The target is flavodoxin from Bacillota.

Target sequence: MKIAIRYYSKTGNTKKLADAISKVTGVPAETVDQPLTEPVDILFLGSSVYAAGVDDAVKRFVTALNKENVKKVVNFSTAALLSSTYNQIKKLLEPKQILLAEQEFHCRGSFKIMHKGRPSEEDLKAVQEFARSITGSTAG

Starting minibinder sequence: SEEDLSYSDRILKRAFNRLEDLVEEPGASSAEILEALDEFAEYIPDDDEELLDLYRSARELYANQ

In silico complex, binder last:
Amino acid sequence: MKIAIRYYSKTGNTKKLADAISKVTGVPAETVDQPLTEPVDILFLGSSVYAAGVDDAVKRFVTALNKENVKKVVNFSTAALLSSTYNQIKKLLEPKQILLAEQEFHCRGSFKIMHKGRPSEEDLKAVQEFARSITGSTAG
Amino acid sequence: SEEDLSYSDRILKRAFNRLEDLVEEPGASSAEILEALDEFAEYIPDDDEELLDLYRSARELYANQ
């Protein structure tokens, strides 16, 4: 099974989730400005939203994806007001006909004085359990 | 903790929490959310562009529902 982790993180919240997934999968977490260098079975794609839209860096990365490079995308995200980035990523992937897993992970992320301490240690443990369930890890 | 925040920050945080609860509530109307957004905006400092961007983007989203 080939796994890649790519994320965008303005203030480090989504990076914490990406690093937690990296520890479980043994795969380096890299930012979305690093293209995929080989086809993957699973791409963990991380993004954040404070207002309404995902960053242009995420949009550019998704534009370069195709179904020959990625068999399945698994979304993870942090958000201040909205619950997740899932629906925005879904809309970006639809014209490319790339499979987006129904299973996704999201949690709150610290923004200004709101959601202090998030992602918390509990959030990091939860995203690791999520990553294990996605990869079929029995070491779990 | 909330005890470590200034008075104005405590009020801002409470207004944001009310807004967040409405956004997460399945039955909340766009009108209710817009009212809570405008209440929250009363407490945004005039020079805080990140909070103003959040307000403007959210207002556009829910005004077009």

All structures and binding effects described here are predicted by computation, and none has been measured.

## Mutant 1: E20Y and E24Q

Swapping E20Y and E24Q into the binder's helix 1 decreases predicted affinity. Both glutamates form salt bridges with target R108, and E20 also hydrogen bonds to target H115. In their place, Y20 lies against target L81, R108 and H115, while Q24 only grazes L81. The added packing apparently fails to repay the lost polar contacts, though neither swap can be blamed alone. The starting design remains the reference, meaning the best design so far, on which each mutant is built and against which it is judged.

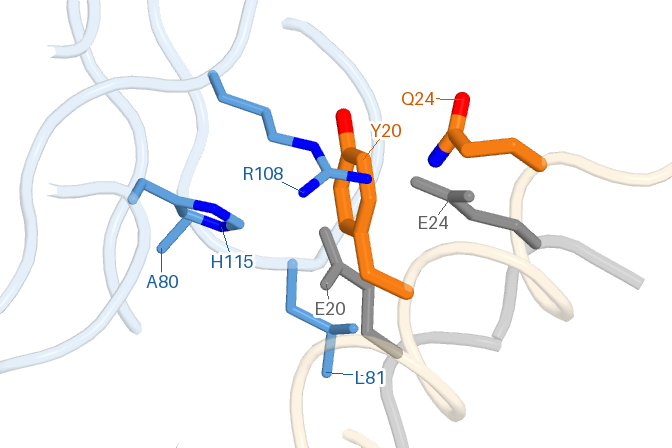
E20Y and E24Q near target A80, L81, R108 and H115, with old side chains in gray, new ones in orange and target residues in blue. In every panel, a dashed line is a polar contact in that particular model; only those that persist from model to model count as bonds in the text.

## Mutant 2: K13P

With K13P, predicted affinity decreases sharply. Binder K13 only brushes target I113, yet the mutant has no reliable binding pose. Proline lacks a backbone amide hydrogen, so it probably disrupts helix 1. The reference keeps K13.

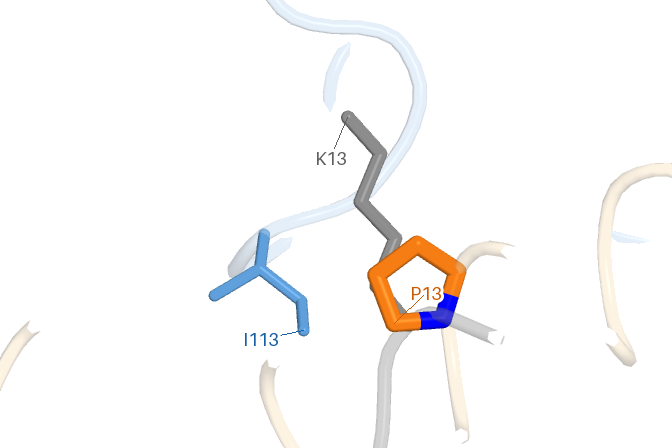
K13P beside target I113.

## Mutant 3: F16L

F16L, also in helix 1, causes a large decrease in predicted affinity. Binder F16 rests on target L81 and M114, and with leucine the binder cannot be placed with confidence. Leucine is hydrophobic too, which suggests that the ring's size and shape matter. The swap is dropped.

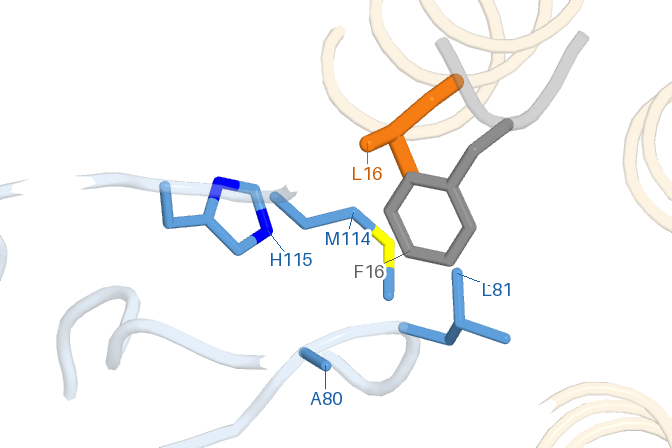
F16L among target A80, L81, M114 and H115.

## Mutant 4: A58V

Predicted affinity increases with A58V, in helix 3. Alanine hardly reaches target L81, whereas valine packs against it, plausibly filling a small hydrophobic gap. Nearby, binder S57 gains contact with target A52, and binder L54 loses contact with target Y50. This mutant becomes the reference.

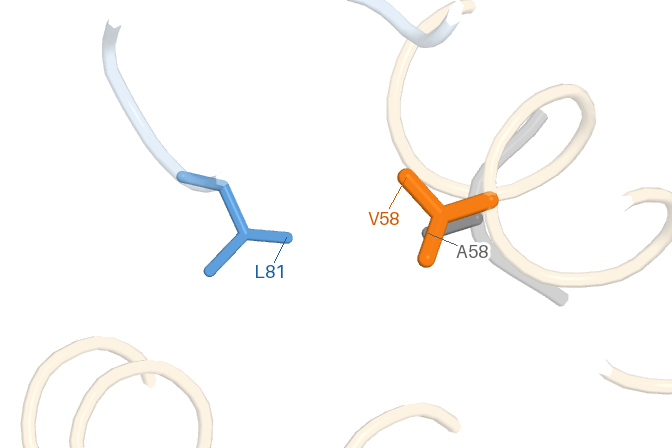
A58V beside target L81.

## Mutant 5: F16Y and E50W

Together, F16Y and E50W greatly decrease predicted affinity. In the reference, F16 contacts target L81 and M114, and E50, in helix 3, forms a salt bridge with target K112. The mutant yields no dependable pose, so its contacts cannot tell us whether the added hydroxyl, the lost charge or the extra bulk is responsible. Neither swap is kept.

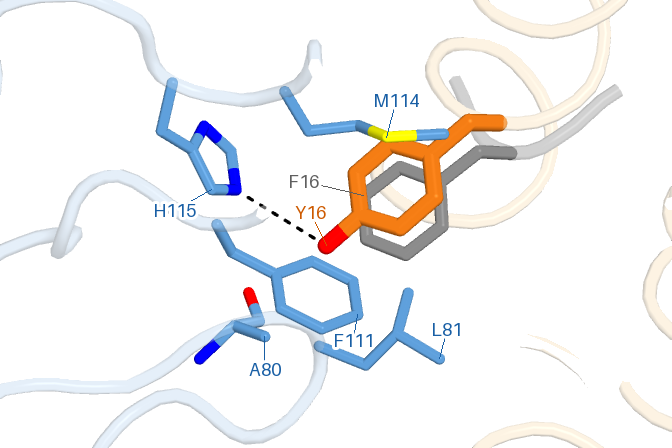
F16Y among target A80, L81, F111, M114 and H115.

## Mutant 6: E50W and L51F

Pairing E50W with L51F in helix 3 decreases predicted affinity steeply. W50 gives up the salt bridge to target K112 and spreads across target T11, Y50, F111 and K112. F51 retains leucine's contacts with target F111 and K112 and adds M114. Wider contact is not necessarily a better fit: the lost charge pair or crowding by the rings may outweigh it. The reference stands.

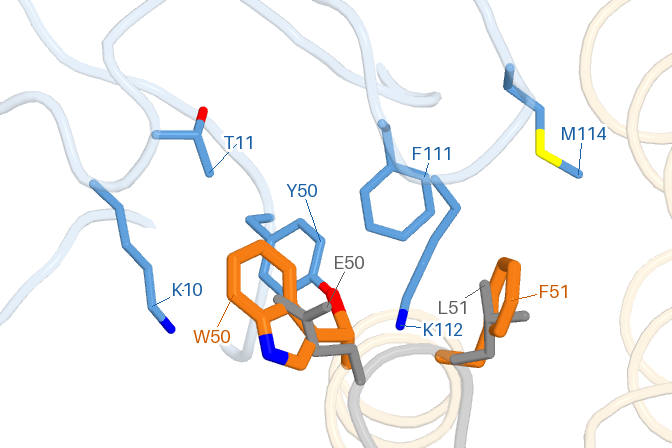
E50W and L51F with target K10, T11, Y50, F111, K112 and M114.

## Mutant 7: F16H

A large decrease in predicted affinity follows F16H. No trustworthy pose remains, perhaps because histidine's smaller, more polar ring is a poor partner for the hydrophobic target residues L81 and M114. The binder keeps F16.

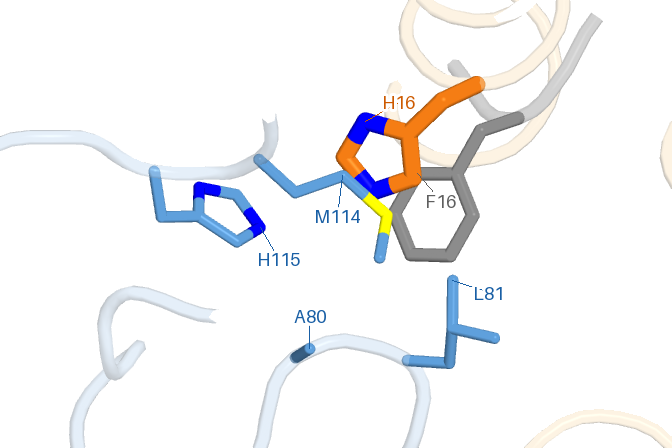
F16H among target A80, L81, M114 and H115.

## Mutant 8: L54A

L54A, in helix 3, strongly decreases predicted affinity. Leucine lies against target F111, and with alanine the binder's placement becomes uncertain. A methyl group is probably too short to cover that aromatic ring, and the swap is discarded.

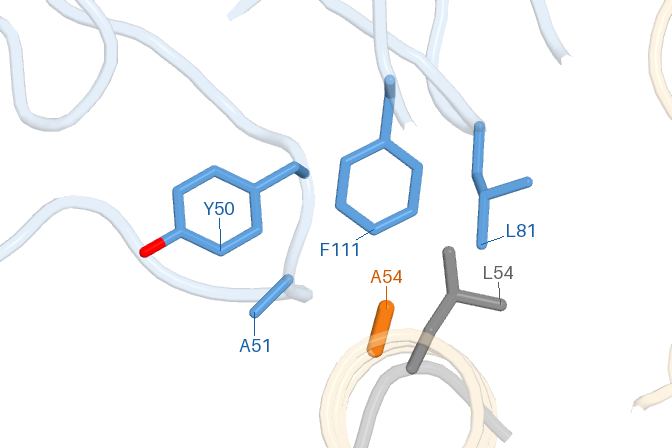
L54A near target Y50, A51, L81 and F111.

## Mutant 9: N17Y

The helix 1 swap N17Y increases predicted affinity. Asparagine has no consistent partner on the target, while tyrosine packs against target M114 and H115 and hydrogen bonds to the H115 backbone. Its reach and its mix of ring and hydroxyl seem to suit this loop. Binder F16 also gains target A80, while binder L5 loses target I113. Y17 joins V58 in the reference.

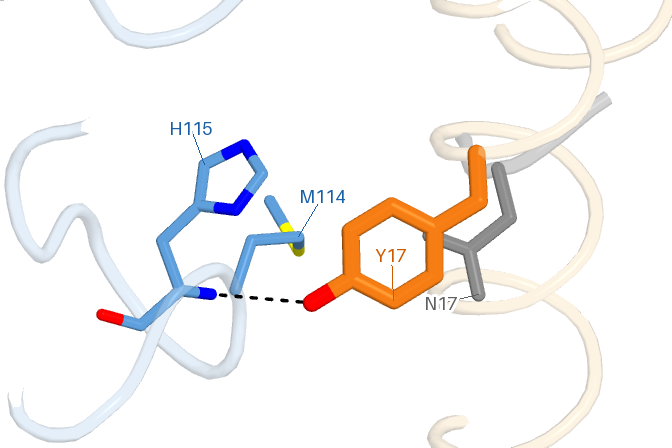
N17Y beside target M114 and H115.

## Mutant 10: F16Y and L61F

Predicted affinity decreases when F16Y is combined with L61F. Y16 keeps target L81 and M114, trades A80 for F111, and hydrogen bonds to the L81 backbone. In helix 3, F61 loses leucine's contact with target L82. Binder E50, S57 and Y62 gain contacts with target F111, A51 and L82, respectively. The cost could come from burying a hydroxyl or from poorer fit at position 61. Both swaps are dropped.

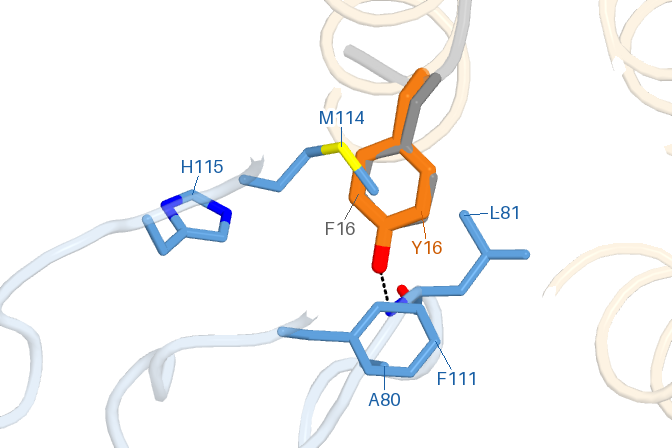
F16Y with target A80, L81, F111, M114 and H115.

## Mutant 11: L54A

On the reference carrying Y17, L54A decreases predicted affinity by a wide margin. Here leucine touches both L81 and F111 of the target, and shortening it leaves no convincing pose. Y17 apparently cannot make up for that packing, so L54 stays.

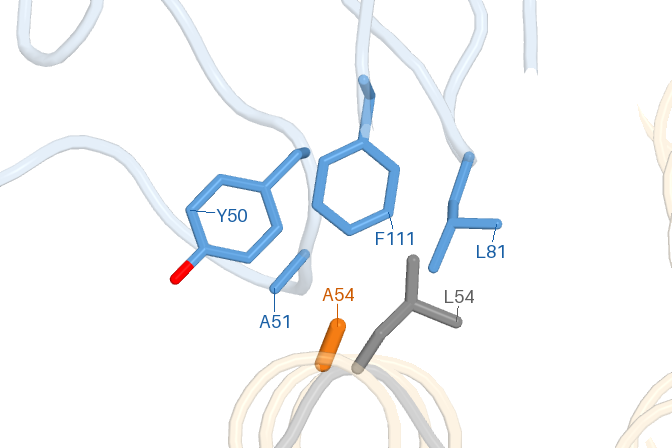
L54A with target Y50, A51, L81 and F111.

## Mutant 12: D9Q and E20V

D9Q and E20V, both in helix 1, bring an increase in predicted affinity. Q9 contacts target I113, as aspartate does. V20 gives up the salt bridge to target R108 and the hydrogen bond to target H115, and settles against target L81. Binder F16 gains target H115, and binder E50 gains target F111.

The charge at position 20 is therefore dispensable here. Unlike mutant 1, this one has a compact side chain there and retains binder E24, either of which might explain the difference, as might Q9. Both swaps enter the reference and share the credit.

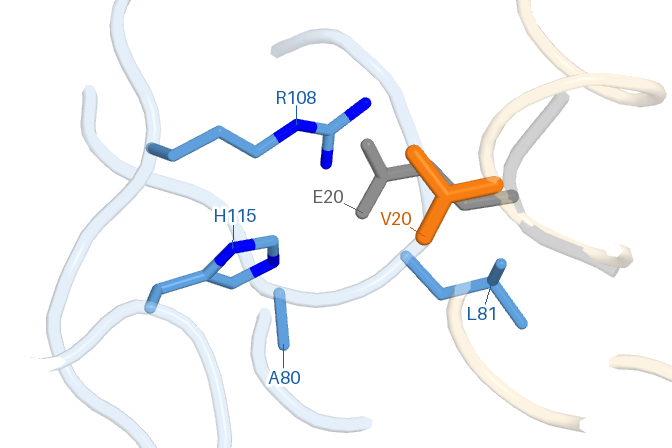
E20V near target A80, L81, R108 and H115.

## Mutant 13: K13S and F16H

With K13S and F16H, predicted affinity decreases greatly. Binder K13 only skims target I113 and M114, while F16 nestles among target A80, L81, M114 and H115. The mutant cannot be positioned reliably. Since F16H alone has that effect in mutant 7, it is the likely cause, and the role of K13S is unknown. The reference is unchanged.

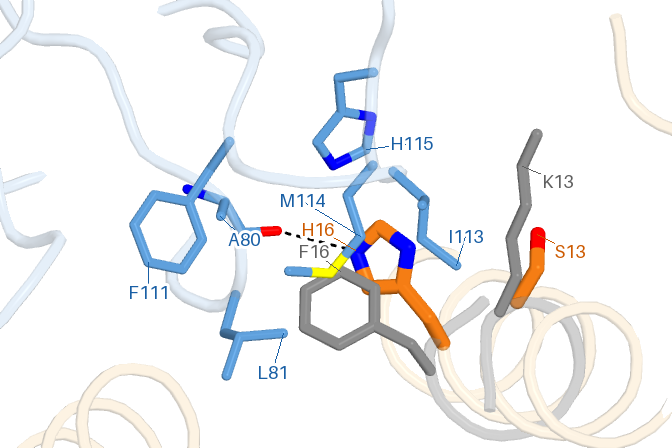
F16H and K13S with target A80, L81, F111, I113, M114 and H115.

## Mutant 14: L54A

Made alongside Q9 and V20, L54A produces a large decrease in predicted affinity. This time there is a pose to inspect: alanine keeps leucine's contact with target A51 but loses F111, and binder L51 loses target K112. This supports the idea that position 54 needs enough length to reach F111. Leucine is retained.

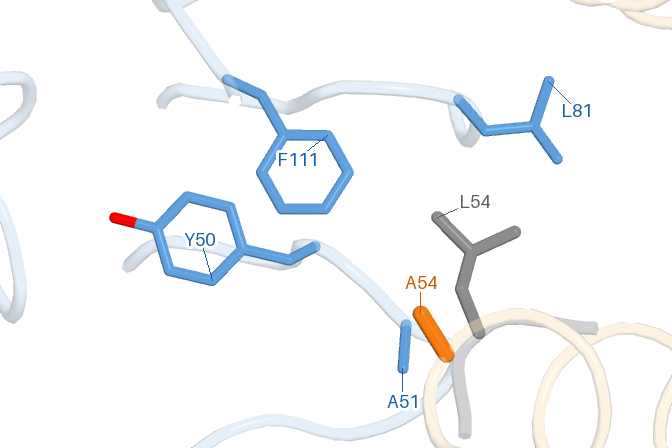
L54A among target Y50, A51, L81 and F111.

## Mutant 15: N64Q

N64Q leaves predicted affinity essentially unchanged. Neither amide makes lasting contact with the target from this end of helix 3, so the extra methylene presumably has nothing to engage. The reference keeps N64.

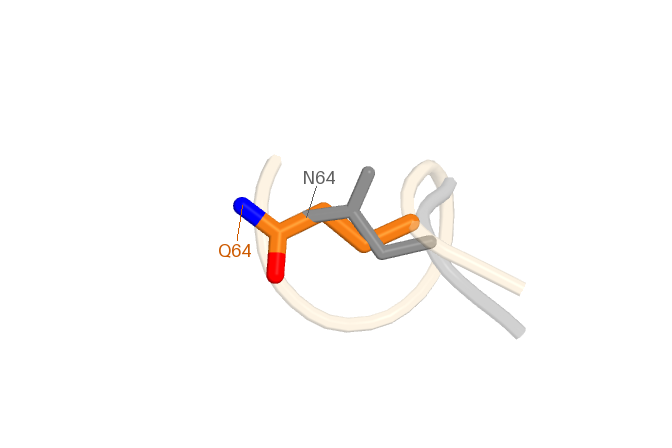
N64Q, with no target residue near enough to be drawn.

## Mutant 16: Y62M

Predicted affinity decreases with Y62M, in helix 3. Tyrosine lightly touches target L82, and methionine finds no stable contact. So small a change in contacts does not readily explain the result. The swap is not kept.

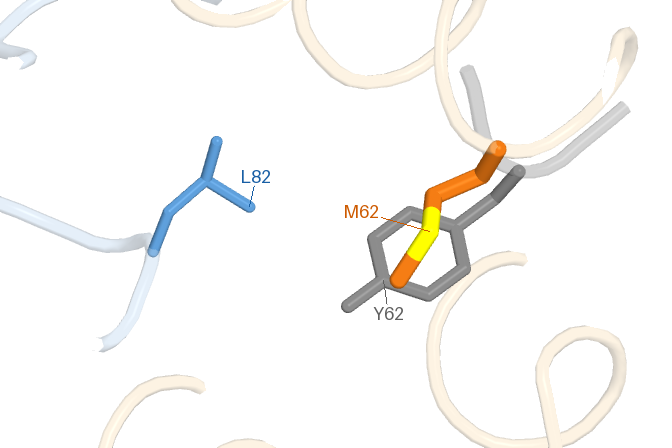
Y62M near target L82.

## Mutant 17: V23F

V23F, in helix 1, decreases predicted affinity. Valine contacts target L81; phenylalanine keeps that contact, reaches target L82 and makes a backbone hydrogen bond to target S83. Binder L54 gains target L81, but binder L61 and E50 lose their packing against target L82 and K112, respectively. The larger ring may displace helix 3. The reference keeps V23.

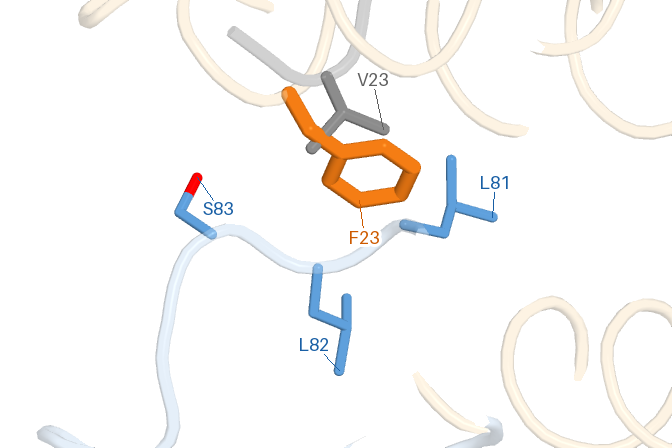
V23F beside target L81, L82 and S83.

## What the target wants

The best design overall is mutant 12, carrying D9Q, N17Y, E20V and A58V. Its predicted affinity is greatly increased over the start, and its interface is modelled with confidence.

Final sequence: SEEDLSYSQRILKRAFYRLVDLVEEPGASSAEILEALDEFAEYIPDDDEELLDLYRSVRELYANQ

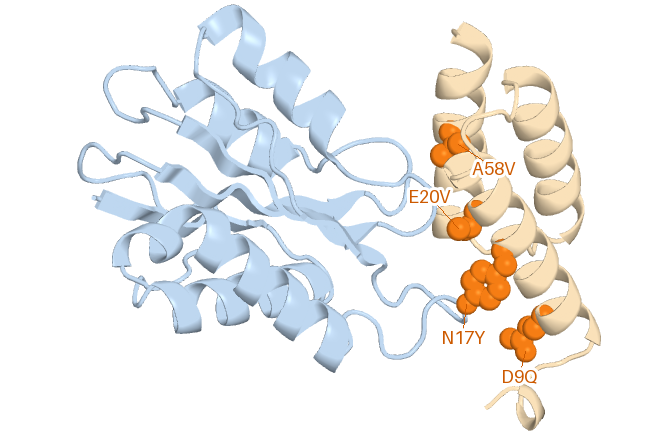
The final complex, with the target in pale blue, the binder in pale orange and side chains that differ from the start as orange spheres.

The predictions favor closely fitted hydrophobic side chains over the target loops around L81 and F111 to H115. The clearest anchors are binder F16, for which no tested replacement does as well, and L54, which reaches target F111. Binder L19, V20, V23 and V58 surround target L81 with aliphatic groups, and binder L61 covers target L82. Tyrosine is favored at binder position 17, where it adds packing and a hydrogen bond to the backbone of target H115, and over methionine at 62.

The favored design also pairs binder E24 with target R108, and binder D48 and E50 with target K112, although no single swap tests these salt bridges. The predictions argue against proline within helix 1, smaller or more polar residues at 16, alanine at 54 and a bulky ring at 23. Aromatic swaps at 20, 50, 51 and 61 are also disfavored, but that evidence comes only from mutants with paired swaps.